The target is small ribosomal subunit protein bS6 from bacteria.

Target sequence: MRNYEIMFIVRPTLGEDEVKKVVKDFSDIITKNGGKVTKEENMGQRELAYEIKDFKSGYYFVFEVEAKDNKAIKEFDRLALINNDIVRHLITKVEE

Starting minibinder: MRLKDLLKKGIILIIAESEKEFKELESKMKEPPFSFRFEAKSAEEFVEKTKEYLKLAEKEGEKYDLHVLVQKNKDDLTGFIVFAKKR

The predicted pose of the binder on its target:
Amino acid sequence: MRNYEIMFIVRPTLGEDEVKKVVKDFSDIITKNGGKVTKEENMGQRELAYEIKDFKSGYYFVFEVEAKDNKAIKEFDRLALINNDIVRHLITKVEE
Amino acid sequence: MRLKDLLKKGIILIIAESEKEFKELESKMKEPPFSFRFEAKSAEEFVEKTKEYLKLAEKEGEKYDLHVLVQKNKDDLTGFIVFAKKR
Repeated sequence: MRNYEIMFIVRPTLGEDEVKKVVKDFSDIITKNGGKVTKEENMGQRELAYEIKDFKSGYYFVFEVEAKDNKAIKEFDRLALINNDIVRHLITKVEE
Repeated sequence: MRLKDLLKKGIILIIAESEKEFKELESKMKEPPFSFRFEAKSAEEFVEKTKEYLKLAEKEGEKYDLHVLVQKNKDDLTGFIVFAKKR
């Protein structure tokens, strides 16, 4: 069993309900591809020290994910790269 | 401690999506006198090295904002840290 931490940044111009939908959609990407989101954390709106995709801030979220392989993580990565609402994301493996 | 815990300490964490973007941002972030590049083989190592730099900032007795740039390449992480004076 593998454990991952996924940090992702949602663009700051979305309303609260829109942000919740984005987070839900990406949680569903994990579960539909054989992963389990064991923890979801809203880290709040934070400044990006430098402008990225014309944004100087973003909503930071973290998923803790458990999976048997990397299928869910690869699909998350693929979809996050092409989603206009995701400013940036980082997937790291959790070592025990 | 995890990467998310850096955010709880008030660190501004910047994620680059490619080596090209990392170098572009690194060039824009470089501020004398305190900037450092480092490598890590895991998120845990990345966090530990970042904490060491935070401790150094605290010893200087000045309040710095710590700006941390991270880029993942396969399983390795490259970091660049700038100690930015507040205002």

Every structure and binding outcome here is an in silico prediction from a model of the interface, not a measurement.

The mutant L13->I has higher predicted affinity than the starting design and becomes the reference. Either side chain, on the binder's first strand, rests against target M7 while the backbone hydrogen-bonds to target Y60. The contacts don't explain the gain, though isoleucine's preference for strands may contribute.

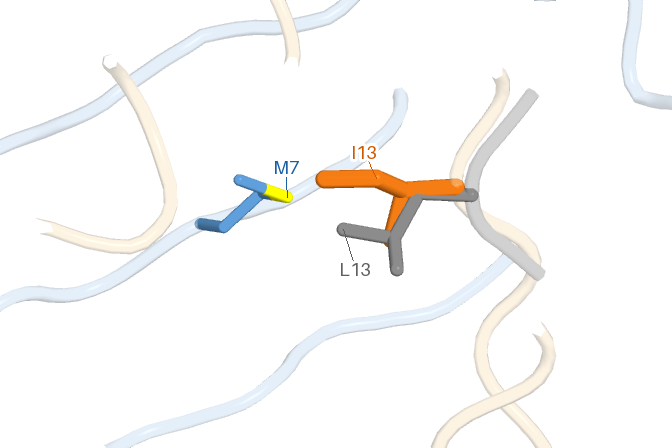
L13->I beside target M7, with the old side chain in gray, the new one in orange and the target in blue. In every panel, a dashed line is a polar contact in that particular model; the discussion ignores those that don't recur across predictions.

In silico, the affinity of I13->V/A43->M declines relative to the reference. Valine keeps the contacts with target M7 and Y60, and methionine, in the binder's third helix, meets target T92 as alanine does. Valine may fill its space less well, or methionine may be too bulky, but the pair can't be separated.

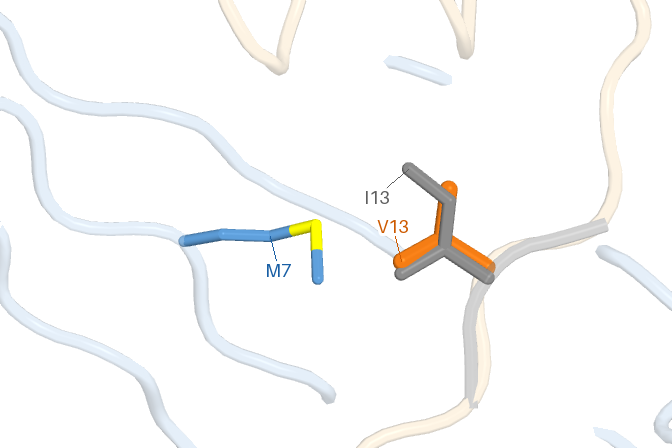
I13->V beside target M7.

With S35->A/V47->I, the binder is predicted to underperform the reference. Neither position, in the second strand and third helix respectively, touches the target consistently before or after. Binder I14 loses contact with target A49, so the effect may be indirect, passing through the binder's own fold.

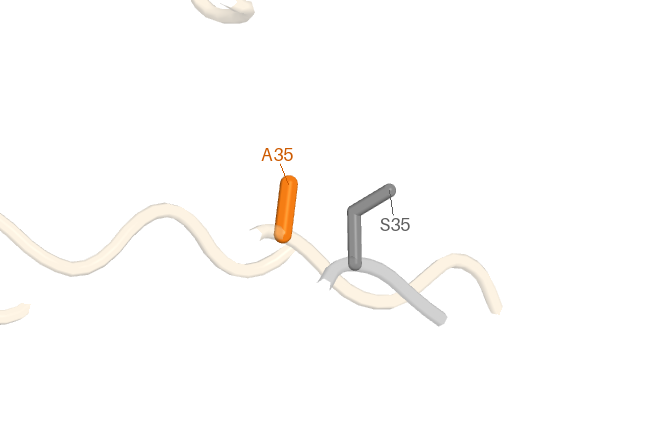
S35->A, with no target residue near enough to draw.

The K4->H/E44->I change hurts modelled binding. In the binder's first helix, K4 forms salt bridges with target E41 and E64. Histidine, shorter and mostly uncharged, gives these up and hydrogen-bonds to target E5. Isoleucine at binder position 44 settles against target E95, which the glutamate only grazes. The missing salt bridges are a plausible cause, though either replacement could contribute.

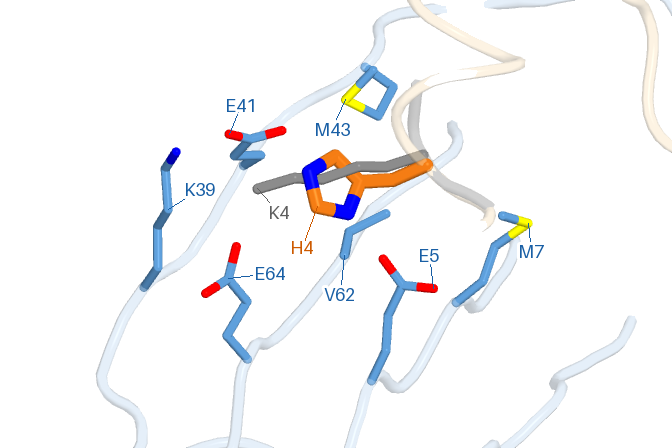
K4->H among target E5, K39, E41, V62 and E64.

Predicted affinity is far lower for H67->F/V70->K, both in the binder's third strand. Phenylalanine loses histidine's faint contact with target A49. Lysine still lies against target L90 and adds a hydrogen bond to the backbone of target H89, but it puts a charge beside a hydrophobic side chain, which may be costly. Binder K72 also leaves target L90, and binder K28 leaves target Y50.

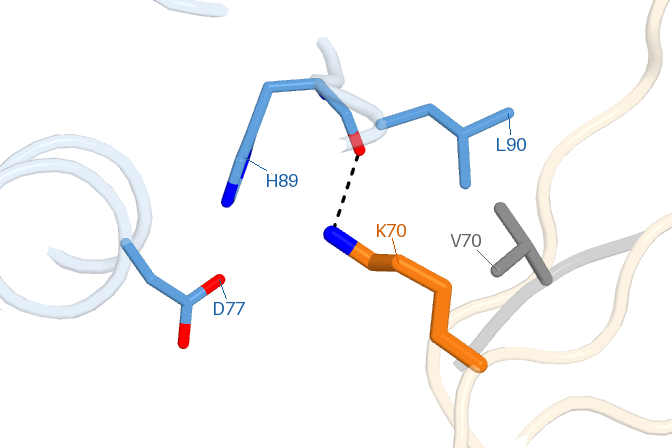
V70->K near target D77, H89 and L90, with the old binder laid onto the new pose.

For R2->V/K72->R, computed affinity falls below the reference. Valine, near the binder's N-terminus, touches target E5 and V94 as the original arginine does. R72 preserves the lysine's contact with target L90 and its hydrogen bond to the backbone of target I91. These unchanged contacts leave the decline unexplained.

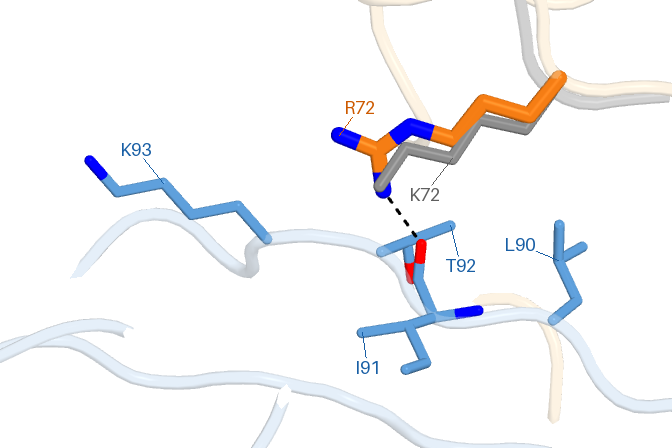
K72->R alongside target L90, I91, T92 and K93.

The L3->F/I14->L mutant is predicted to outperform the reference, and both replacements are carried forward. In the first helix, phenylalanine keeps the backbone hydrogen bond to target E5 and adds packing against target M7 and L90. In the first strand, I14 touches only target A49, whereas leucine also reaches L48 and Y50 in the same loop. Both cover more nonpolar surface, so either or both could supply the gain.

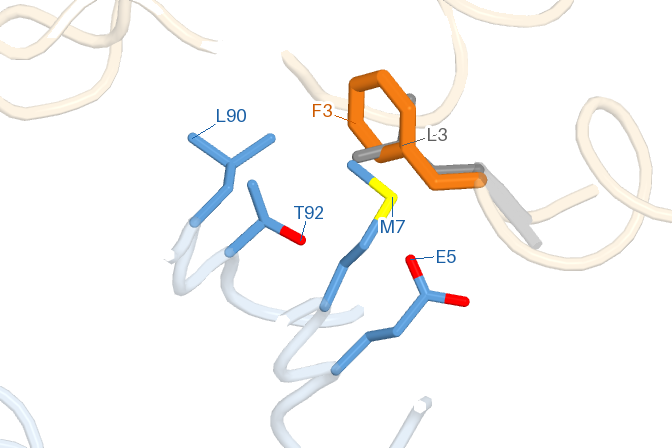
L3->F among target E5, M7, L90 and T92.

The K4->H/L7->E change badly hurts predicted binding. Histidine again forfeits the salt bridges to target E41 and E64. Binder L7, also in the first helix, nestles among target M7, M43, R46 and Y60. Glutamate gains a salt bridge to R46 but loses the M7 contact and the backbone hydrogen bond to R46. An ion pair is probably poor compensation for placing a charge in this largely nonpolar site.

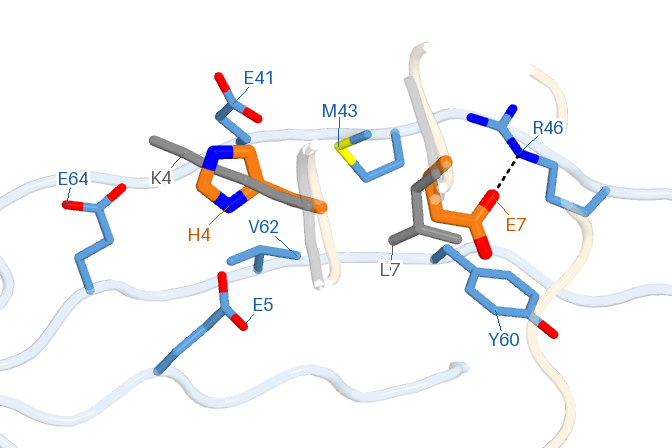
K4->H/L7->E near target E5, E41, M43, R46, Y60 and E64.

Modelled affinity is much lower with I15->Q/E21->W. Binder I15, in the first strand, lies against target M7, R88, H89 and L90, while polar glutamine retains only the backbone hydrogen bond to R88. Tryptophan in the second helix trades a salt bridge with target R88 for contact with target I52. Losing hydrophobic packing and a charge pair together could explain the size of the drop.

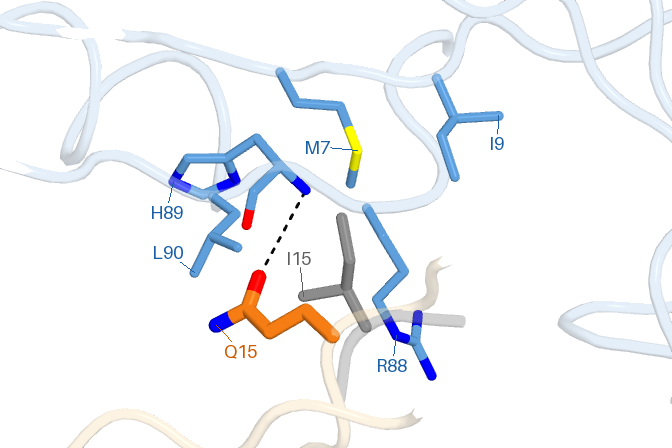
I15->Q beside target M7, I9, R88, H89 and L90.

In silico, L14->I/M29->A binds less well than the reference. Isoleucine touches target I52 in place of L48, A49 and Y50, and alanine in the second helix hardly reaches Y50, where methionine makes steady contact. Binder K28 also loses a backbone hydrogen bond to Y50. Together, the replacements seem to loosen the hold on this target loop.

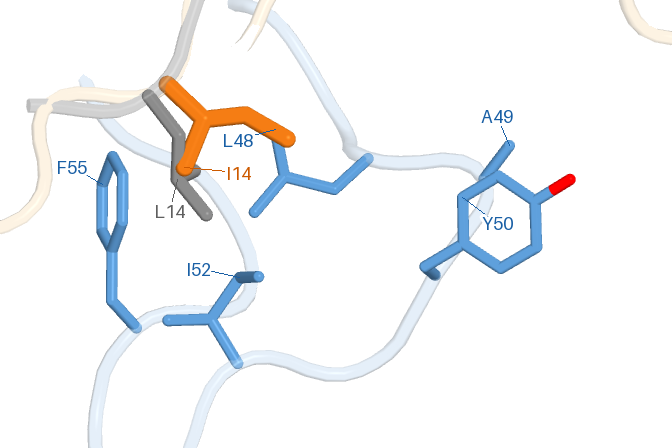
L14->I beside target L48, A49, Y50, I52 and F55.

With L77->F, the binder is predicted to perform like the reference, which stays as it is. Leucine in the fourth strand has no lasting target contact, while phenylalanine reaches target T92, as binder F3 now does too. Extra contact at this spot appears to add little.

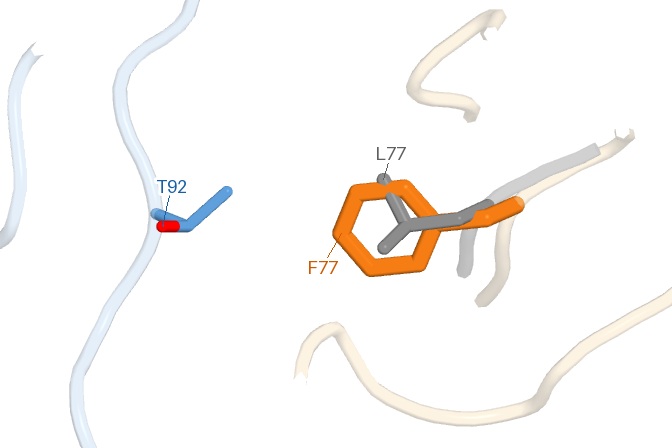
L77->F next to target T92.

The single replacement F3->K sharply hurts computed binding. Lysine still reaches target M7 and L90, and it adds a salt bridge to target E5 and a hydrogen bond to target T92. Elsewhere, binder L7, L14 and V70 lose packing against target R46, A49 and L90, respectively. The likely lesson is that new polar bonds can't make up for a large hydrophobic group on M7 and L90.

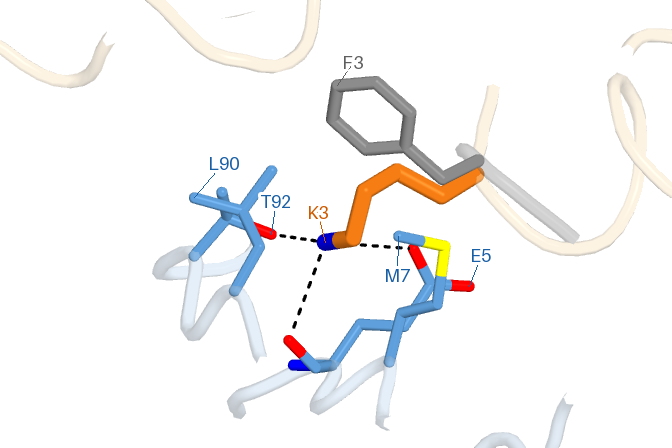
F3->K among target E5, M7, L90 and T92.

Predicted affinity is lower for L14->T/E44->D. Threonine hydrogen-bonds to the backbone of target A49 and touches target I52, but gives up leucine's packing along the loop. Aspartate, shorter than glutamate, loses a hydrogen bond to the backbone of target E95 and only brushes that residue. Reduced reach at either position may be responsible.

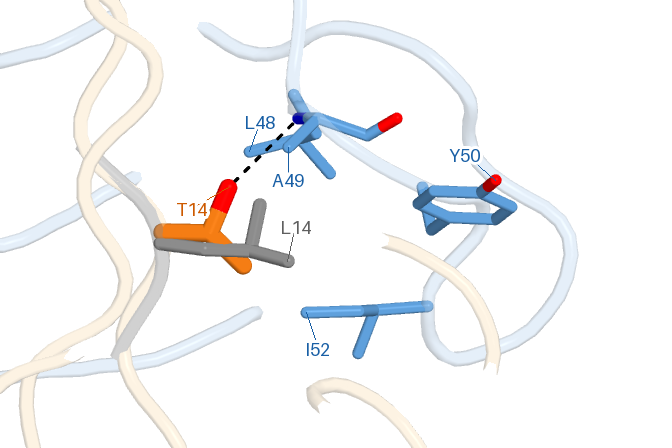
L14->T beside target L48, A49, Y50 and I52.

The computed affinity of L7->V slips below the reference. Valine keeps the contacts with target M7, M43 and R46 but falls short of target Y60, and binder F3 loses touch with M7. Since nothing else is replaced, this suggests that the site needs leucine's length as well as its hydrophobicity.

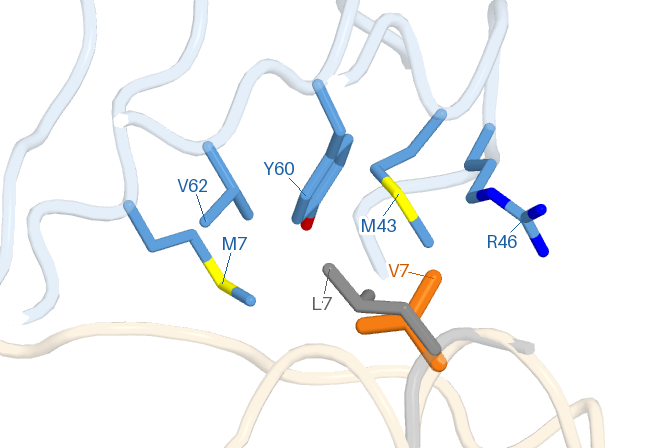
L7->V among target M7, M43, R46, Y60 and V62.

The H67->K/V70->I mutant is predicted to beat the reference and takes its place. Lysine keeps histidine's contact with target A49 and adds a salt bridge to target E47. Isoleucine stays against target L90 with a slightly larger nonpolar side chain. Both suit their surroundings, and although the binder loses some contacts elsewhere, one or both apparently outweigh that cost.

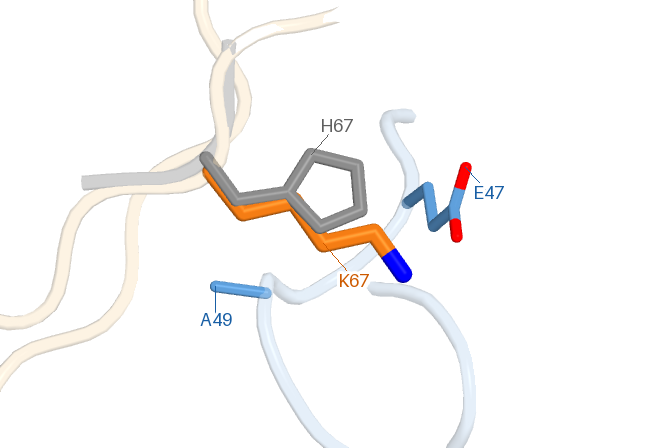
H67->K beside target E47 and A49.

The L14->F/M29->F change weakens modelled binding. F14 keeps target L48 and I52 but leaves A49 and Y50 for I9, V87 and R88, while F29 touches Y50 as methionine does. The salt bridge from binder K67 to target E47 disappears, as does the backbone hydrogen bond from binder K4 to target E5. The added bulk may shift the binder away from its better fit.

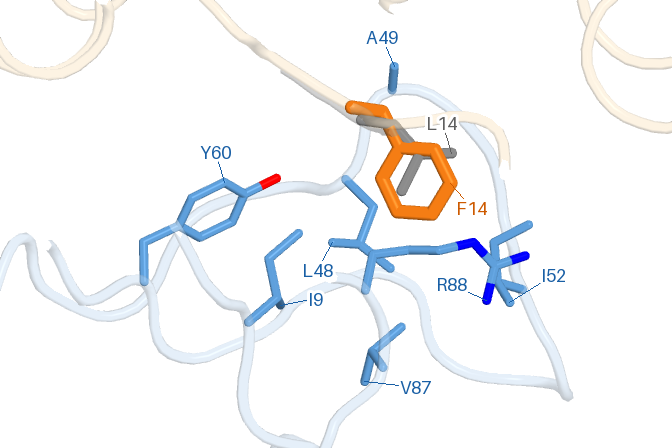
L14->F among target I9, L48, A49, I52, Y60, V87 and R88.

The best design overall carries L3->F/L13->I/I14->L/H67->K/V70->I. It has a confidently modelled interface and is predicted to bind far better than the starting design.

Final sequence: MRFKDLLKKGIIILIAESEKEFKELESKMKEPPFSFRFEAKSAEEFVEKTKEYLKLAEKEGEKYDLKVLIQKNKDDLTGFIVFAKKR

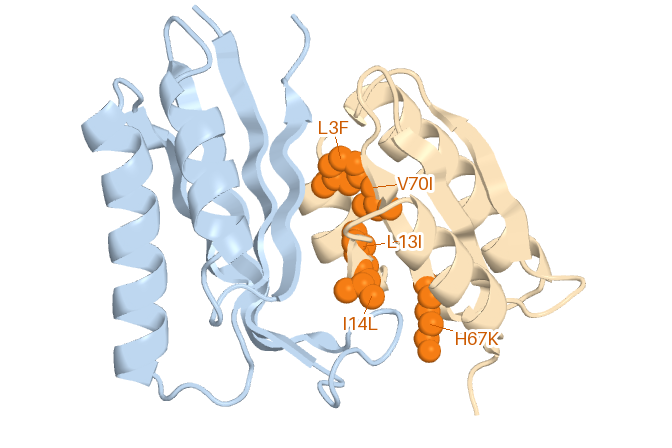
The whole final complex, with the target in pale blue, the binder in pale orange and the side chains that differ from the start as orange spheres.

The predictions favor a binder that covers the nonpolar face of the target's sheet, around M7, Y60 and L90, with well-fitted hydrophobic side chains. On the binder, that means phenylalanine at 3, leucine at 7 and isoleucine at 15 and 70, along with isoleucine at 13, whose backbone bonds to target Y60. The target loop from L48 to I52 appears best served by binder L14, with M29 against target Y50. Around these patches, the favored design pairs opposite charges: binder K4 with target E41 and E64, binder K67 with target E47, and binder E17 and E21 with target R88.

The predictions argue against charged or polar side chains at binder positions 3, 7, 15 and 70, even when they make new bonds, and against shortening L7. They also disfavor mutants that put histidine at 4, or a beta-branched or aromatic residue at 14. The evidence is firmest at positions 3, 7 and 13, where single replacements isolate the effect, while the other preferences are inferred from paired replacements and modelled contacts.